# Mutations in a minibinder designed against a Pseudomonadota peptidase

The binder covers a stretch of β-sheet and an adjacent helix on a peptidase from Pseudomonadota. The sheet offers exposed backbone along with aromatic, polar and basic side chains, while the helix presents a tyrosine among polar and acidic neighbours. The binder has 88 residues and meets this surface with its first helix, its strands and several loops.

Target sequence: MRKLLPLCFLIITKTVSADVSENLDYVYYTVNADPNDSLLSVLNKASPIKINNHTFHGLTKWYVKWNYRWFEQPDGRCKITKVTTTYTSSIKLPELTGADSAQEQAFNNYLTALRTHELGHYDIGKQAANVIDSGIASLPEMSSCKELEATANGLGYQILDEYKIKEKQYDADTGHGKTQGAWLGGGGSTTASAPP

Starting binder sequence: MELPTITEEDRARVFEAIDRVLAESADVDDAEVIFARLREALSEFLERYELEERVVEIPDGLIPILILRGADGQPPLVQVFNLPEPRD

In silico complex, binder last:
Amino acid sequence: MRKLLPLCFLIITKTVSADVSENLDYVYYTVNADPNDSLLSVLNKASPIKINNHTFHGLTKWYVKWNYRWFEQPDGRCKITKVTTTYTSSIKLPELTGADSAQEQAFNNYLTALRTHELGHYDIGKQAANVIDSGIASLPEMSSCKELEATANGLGYQILDEYKIKEKQYDADTGHGKTQGAWLGGGGSTTASAPP
Amino acid sequence: MELPTITEEDRARVFEAIDRVLAESADVDDAEVIFARLREALSEFLERYELEERVVEIPDGLIPILILRGADGQPPLVQVFNLPEPRD
């Protein structure tokens, strides 16, 4: 009895792997309370966040890296096989020292609202990273790797530009955190969160 | 020069090393620093395979590309990565 070994063609389905890794760092700067001065004044003096002669108390920076690889067919057709997207962010916030009970309570209320606002910026950048990751992973096979590369990178930068506009709208809608409670009053044009 | 076929084992190990370097370099904004780390991480494979480091200019910036070549007719291994935007 002859046993025929079946020729098993393993159909390797090339599943595009798409994943976003993220890291968030909080960076604090020290603010020394003064019983003879307002919280707003001591925050303005201590803050390192200076943009165009304006002082801010919170700043979110975020970065998206997209990394991908492809497979090129013998005829030059080219398809994404894996996308790895990294989302890194830092939120810079004040840390108050030496305050009495009243100043500490007012600061904690302010900091809670400011952190909430900065996390809104963080969430916008996170959405950008997710949209970039899935967008590049979903690209169809193209007639050349040159075309695929241009399309993938163009999509990444287009999405970044769209989400910068969303950050500007977020700041406009919230008054840079003011409508969320990031407001100490007084001092003319007080703006808690730095623009993106 | 005739280069050997990149084996499936070497392909997996190369991409594992690339993935590690890129994860460790998430906050690096200098392509030459990343390329240097990649050359070091891939050094054992460079005895057999040919490495090409390319930077492609596009309107919005520069796109680093790492290419590892084996035998003629074998598609090269290609890894593309962007750099973080310097200002946000």
């Amino acid at each position: 009895m002859r046993k025929l070994l079946p020729l098993c063609f393993l159909i390797i389905t090339k599943t595009v792997s798409a994943d976003v890794s993220e890291n968030l760092d909080y960076v604090y700067y020290t603010v020394n309370a003064d019983p003879n001065d307002s919280l707003l004044s001591v925050l303005n003096k201590a803050s390192p966040i200076k943009i165009n002669n304006h002082t801010f108390h919170g700043l979110t920076k975020w970065y998206v890296k997209w990394n991908y690889r492809w497979f090129e067919q013998p005829d030059g057709r080219c398809k994404i096989t894996k996308v790895t997207t990294t989302y890194t962010s830092s939120i810079k916030l004040p840390e108050l020292t030496g305050a009495d009970s009243a100043q500490e309570q007012a600061f904690n209320n302010y900091l809670t609202a400011l952190r909430t606002h900065e996390l809104g910026h963080y969430d916008i950048g996170k959405q950008a990273a997710n949209v970039i990751d899935s967008g590049i992973a979903s690209l169809p096979e193209m007639s050349s790797c040159k075309e695929l590369e241009a399309t993938a990178n163009g999509l990444g930068y287009q999405i970044l530009d769209e989400y910068k506009i969303k950050e500007k709208q977020y700041d406009a809608d919230t008054g840079h955190g003011k409508t969320q409670g990031a407001w100490l009053g007084g001092g003319g044009s007080t703006t808690a969160s730095a623009p993106p | 020069m005739e280069l050997p076929t990149i084996t499936e084992e070497d392909r997996a190990r190369v991409f594992e090393a690339i993935d590690r370097v890129l994860a460790e370099s998430a906050d690096v904004d200098d392509a030459e620093v990343i390329f240097a780390r990649l050359r070091e991480a891939l050094s054992e494979f460079l005895e057999r395979y040919e490495l090409e480091e390319r930077v492609v200019e596009i309107p919005d910036g520069l796109i680093p590309i790492l290419i590892l070549r084996g035998a003629d007719g074998q598609p090269p291994l290609v890894q593309v990565f962007n750099l973080p935007e310097p200002r946000d």

All structures here are computed, so every effect on binding is a prediction rather than a measurement. Each mutant is made from the best design so far and compared with it. Mutations always refer to the binder.

## 1. D60K

Binder D60 sits in a loop and rests against Y157 of the target helix. Replacing it with lysine gives a large predicted gain, and the mutant becomes the best design so far.

K60 keeps the contact with target Y157 and adds a salt bridge to target D161, one helical turn along. The charge reversal probably explains the gain: a carboxylate near an acidic residue gives way to a complementary positive charge, on a chain long enough to lie along the tyrosine ring.

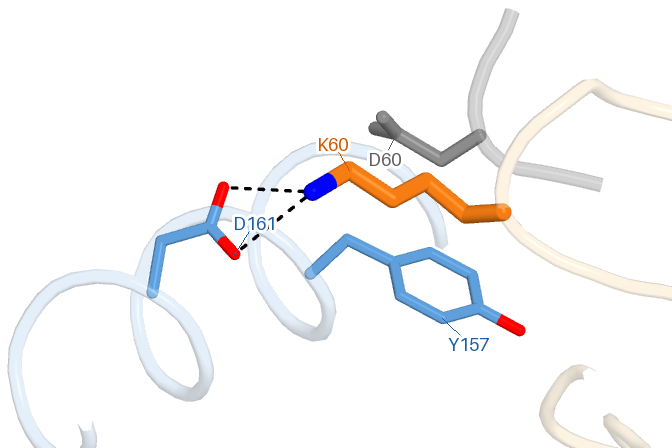
D60K beside target Y157 and D161, with the old side chain in gray, the new one in orange and target residues in blue. In every panel, a dashed line is a polar contact in that particular model; some don't hold up in repeat predictions, and the text doesn't count them.

## 2. I58M

I58, in the binder's first strand, also leans on target Y157. With methionine in its place the modelled interface improves, and I58M is carried forward with D60K.

M58 still touches Y157, and binder I63 regains a contact with that ring that it had in the starting design. Methionine is longer than isoleucine and lacks its branch near the backbone, which may let this hydrophobic cluster settle better around the tyrosine.

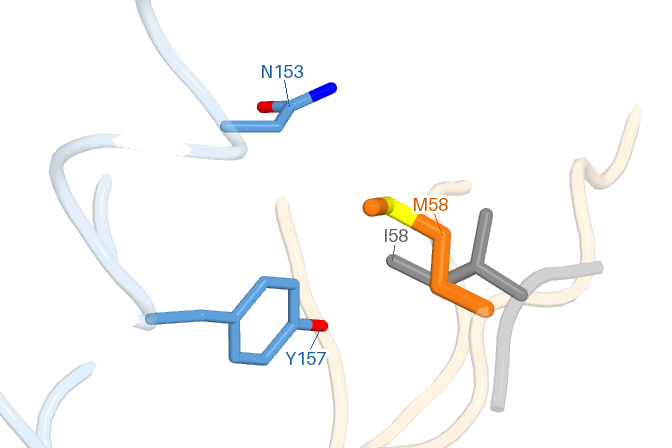
I58M shown with target N153 and Y157.

## 3. I63L/P75A

Binder I63, in the second strand, lies against target N153 and Y157, while the loop residue P75 only grazes target E72. The double mutant shows a large predicted loss and is set aside.

L63 contacts target E149 and N153 but no longer Y157, and A75 merely brushes target F71 and E72. Elsewhere, binder P86 meets target Y63, and binder N82 loses its hydrogen bond to the backbone of target V64. Weaker packing around the tyrosine could be responsible, as could a loop loosened by removing proline, but the two mutations are not tested separately.

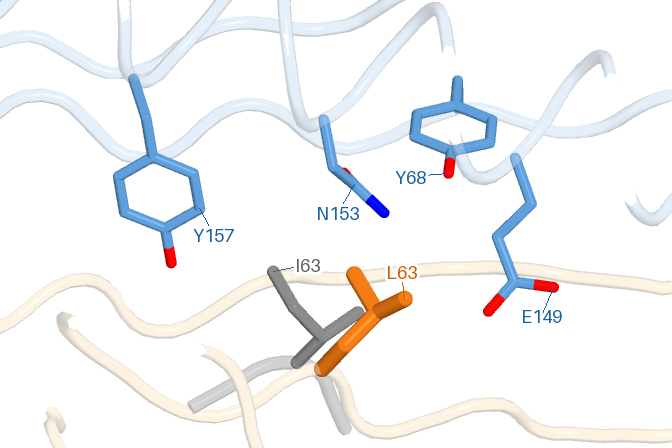
I63L shown with target Y68, E149, N153 and Y157.

## 4. M58F

Binder M58, which contacts target Y157, is changed to phenylalanine. The modelled interface is essentially unchanged, so methionine stays.

F58 touches both N153 and Y157 on the target. The position seems to favor a hydrophobic side chain with more reach than isoleucine, with no further benefit from an aromatic ring.

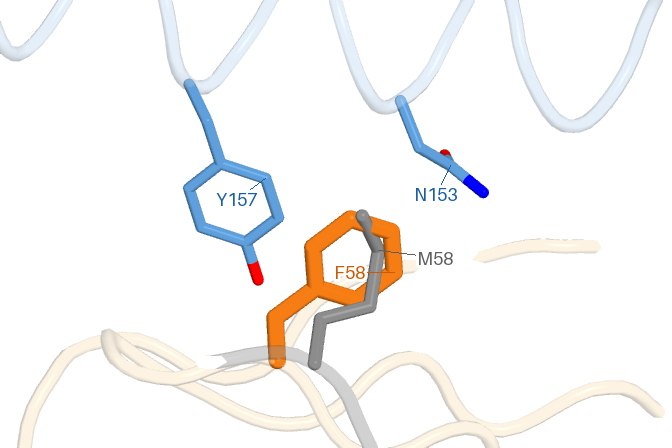
M58F shown with target N153 and Y157.

## 5. V78P/Q79E

Both residues belong to the binder's third strand, which pairs with the target sheet. V78 sits against target W70, and Q79 hydrogen-bonds to target R69 and the backbone of target Y68. The modelled interface deteriorates sharply, and neither mutation is kept.

The mutant has no reliable placement on the target, so its contacts cannot be read. Proline lacks a backbone NH and tends to distort strands. Glutamate might suit the nearby arginine, but it cannot donate a side-chain hydrogen bond as glutamine does. Either change, or both, could disturb the pairing.

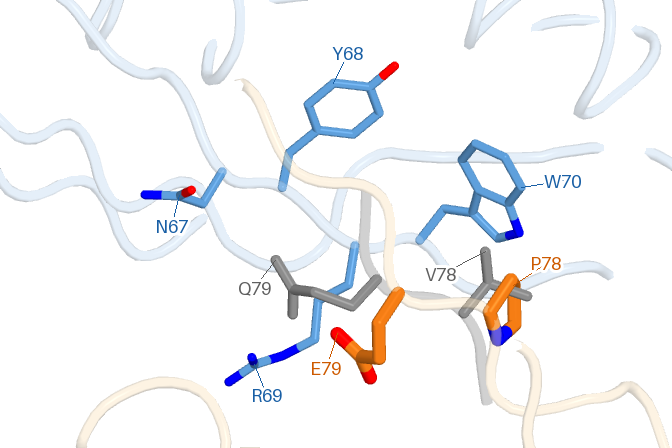
V78P/Q79E laid onto the earlier design's pose, with target N67, Y68, R69 and W70.

## 6. F15L

F15, on the binder's first helix, lies against target R69. Leucine here brings no appreciable predicted gain or loss, and phenylalanine is retained.

L15 preserves the contact with R69. This suggests that hydrophobic contact with the arginine side chain is sufficient and that an aromatic ring is optional.

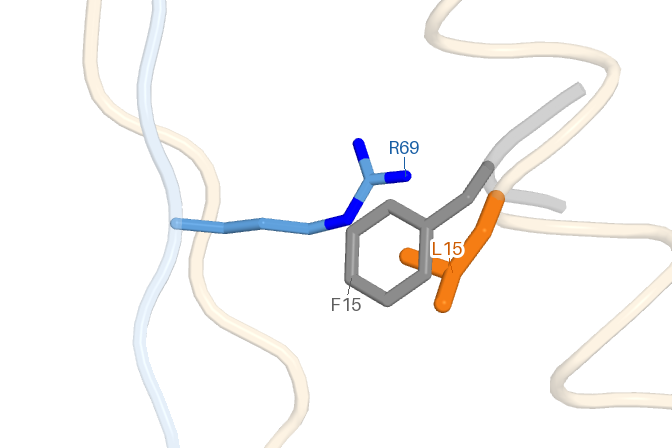
F15L shown with target R69.

## 7. S25D

The binder loop residue S25 makes a hydrogen bond to target K65 through its backbone. With aspartate the prediction stays about level, and the mutation is not adopted.

D25 makes only glancing contact with K65 and forms no salt bridge. Binder P75, Q79 and P84 gain packing with target E72, R69 and W66, respectively, while binder A26 leaves target T86 and binder N82 loses its bond to target V64. These shifts may offset one another; placing an acid near a lysine does not guarantee that they pair.

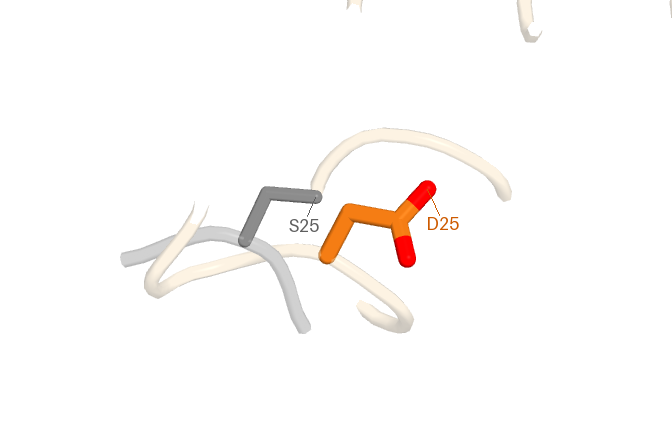
S25D, with no target residue close enough to be drawn.

## 8. F15L/N82Q

Binder F15 contacts target R69. Binder N82, in the third strand, hydrogen-bonds to the backbone of target V64 and W66, pairs its own backbone with W66, and nestles against K65 and W66. Mutating both produces a large predicted loss, and the best design so far stands.

No dependable binding arrangement emerges. Because F15L alone is neutral, N82Q is the likely cause. Glutamine keeps the amide but carries it one methylene farther out, probably beyond the position needed to bond with the target backbone.

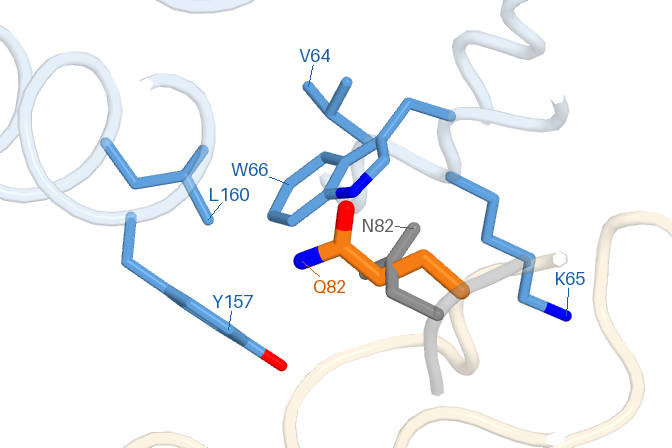
N82Q laid onto the earlier design's pose, with target V64, K65, W66, Y157 and L160.

## 9. L22K/V78T

L22, on the binder's first helix, touches target N67, and binder V78 touches target W70. In this mutant the modelled interface deteriorates severely, so both original residues remain.

The model cannot settle on a position for the binder. K22 puts a positive charge near a sheet already bearing lysine and arginine, and T78 replaces a methyl group with a hydroxyl beside a tryptophan. Both make a hydrophobic contact more polar, and their separate effects are unknown.

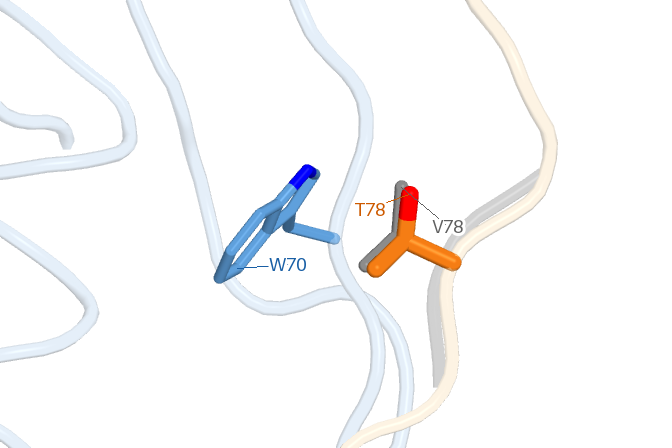
V78T laid onto the earlier design's pose, with target W70.

## 10. A26V/L38F

A26, in a binder loop, contacts target T86 and hydrogen-bonds through its backbone to target K65. L38, in the binder's second helix, has no consistent contact with the target. The pair yields a predicted gain and joins D60K and I58M in the best design so far.

V26 keeps the contact with T86 but loses the bond to K65, and F38 remains away from the interface. Valine may fill the space beside the threonine better, or phenylalanine may firm up the binder's own packing. The contacts do not explain the gain, and neither mutation can be credited alone.

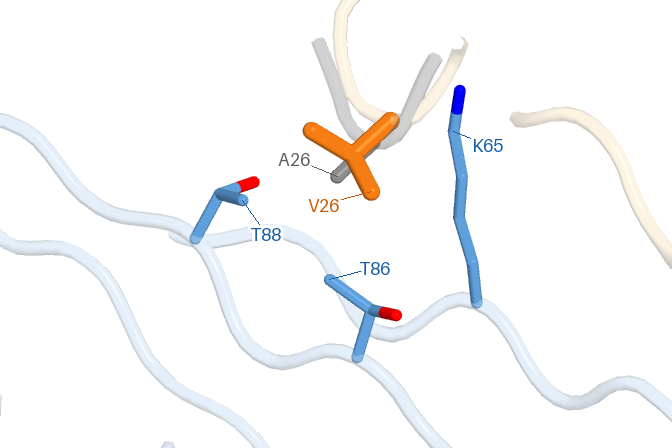
A26V shown with target K65, T86 and T88.

## 11. L62T

Binder L62, in the second strand, only skims target Y157. Threonine leaves the modelled interface much as it was and is not carried forward.

T62 is equally marginal to Y157. The side chain probably contributes little to the interface, which would explain why a smaller, polar residue is tolerated.

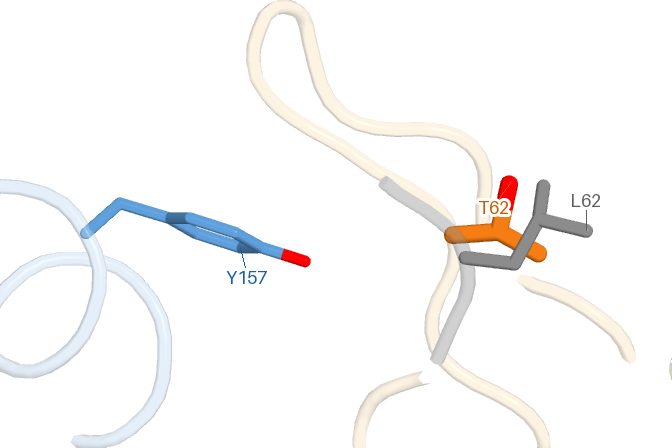
L62T shown with target Y157.

## 12. N82D

Binder N82, which bonds to the backbone of target V64 and W66 and lies against K65 and W66, is changed to aspartate. A large predicted loss follows, and asparagine stays.

The mutant adopts no trustworthy pose. Aspartate matches asparagine in size, but it lacks the NH₂ donor and would bring a negative charge close to backbone carbonyls. Together with the N82Q-containing mutant, this suggests that the site requires both the length and the amide of asparagine.

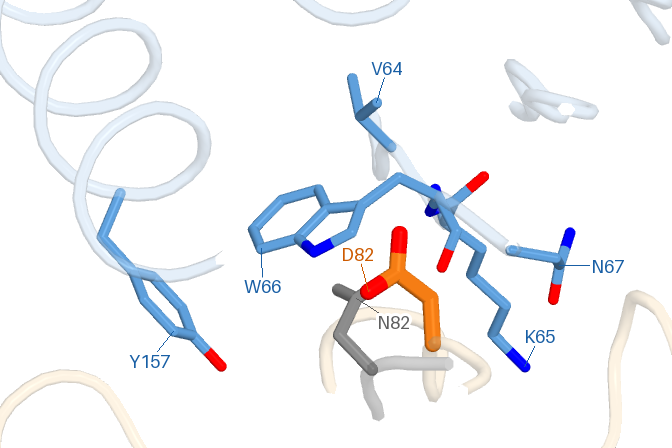
N82D laid onto the earlier design's pose, with target V64, K65, W66, N67 and Y157.

## 13. S25T

In the best design so far, binder S25 makes only slight contact with target K65. Changing it to threonine has no clear predicted effect, so serine is kept.

T25 likewise just brushes K65, and binder I65 picks up a contact with target E149. With serine, aspartate and threonine performing alike, the side chain at this position appears to matter little.

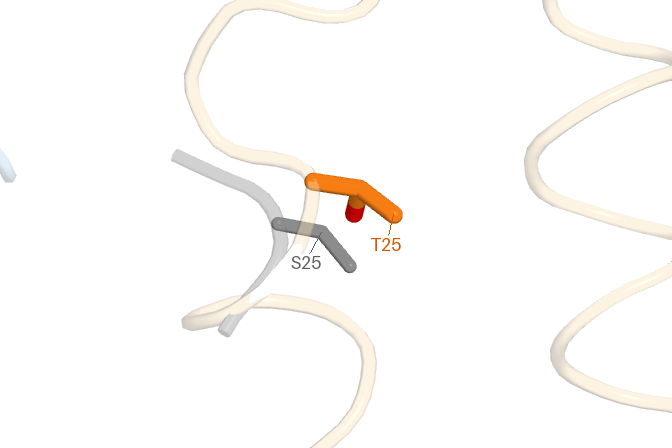
S25T, with no target residue near enough to appear.

## 14. R87M

R87, in the binder's C-terminal loop, rests on target Y63. The modelled interface neither improves nor deteriorates with methionine, and the mutation is dropped.

M87 maintains the contact with Y63, suggesting that the arginine's charge is not needed there.

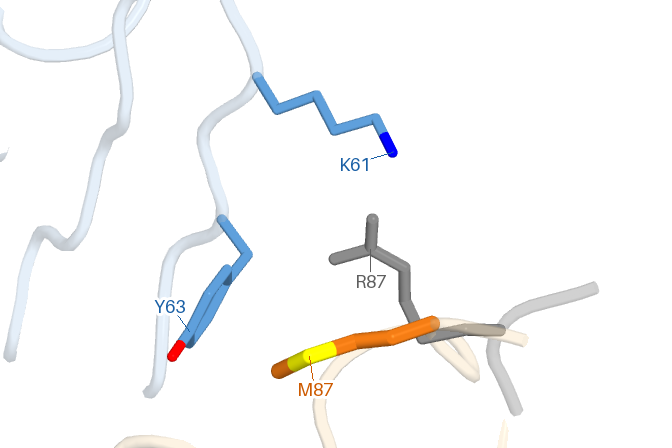
R87M shown with target K61 and Y63.

## 15. R87Q

The same binder arginine, lying on target Y63, is replaced by glutamine. The predicted outcome is again about the same, and R87 remains.

Q87 has no persistent contact with the target. Since the Y63 contact can be kept or lost with little consequence, this end of the binder seems peripheral.

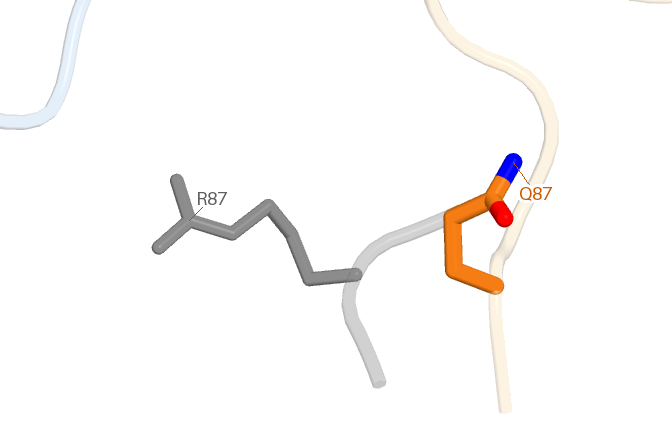
R87Q with the old binder laid onto the new pose and no target residue close enough to be drawn.

## The best design and what the target favors

The best design overall is A26V/L38F/I58M/D60K. It shows a large predicted gain over the starting binder, and its interface is modelled with confidence.

Final binder sequence: MELPTITEEDRARVFEAIDRVLAESVDVDDAEVIFARFREALSEFLERYELEERVVEMPKGLIPILILRGADGQPPLVQVFNLPEPRD

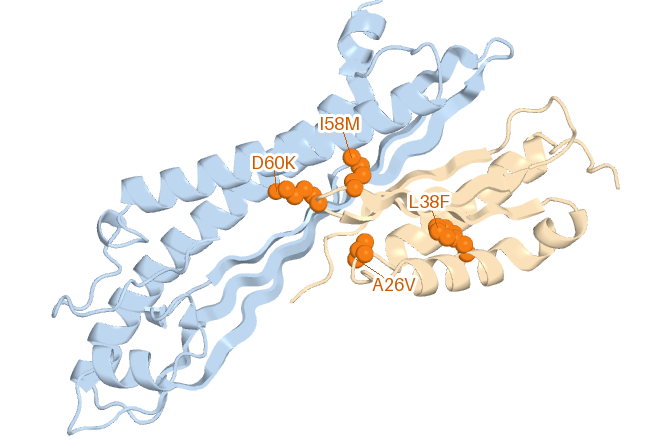
The final complex, with the target in pale blue, the binder in pale orange and side chains that differ from the start as orange spheres.

The predictions favor a binder whose third strand pairs with the target sheet, with binder V80 and N82 bonding backbone to backbone with target Y68 and W66. Asparagine is preferred at binder position 82, where a longer or acidic replacement appears damaging. Binder V78 against target W70, Q79 at target Y68 and R69, and L22 against target N67 are best retained, although the evidence comes only from double mutants.

On the target helix, the predictions favor surrounding Y157 with methionine or phenylalanine at binder position 58, isoleucine at 63, and a lysine at 60 that also reaches target D161. On the sheet, target R69 accepts phenylalanine or leucine at binder position 15, while binder D19, never varied, forms salt bridges with target R69 and K82. Binder V26 and F38 are favored as a pair, and positions 25, 62 and 87 tolerate the substitutions tried.

The changes to avoid, on these predictions, are an acid facing target D161, proline or altered hydrogen bonding in the pairing strand, and polar replacements at the hydrophobic contacts with target N67 and W70.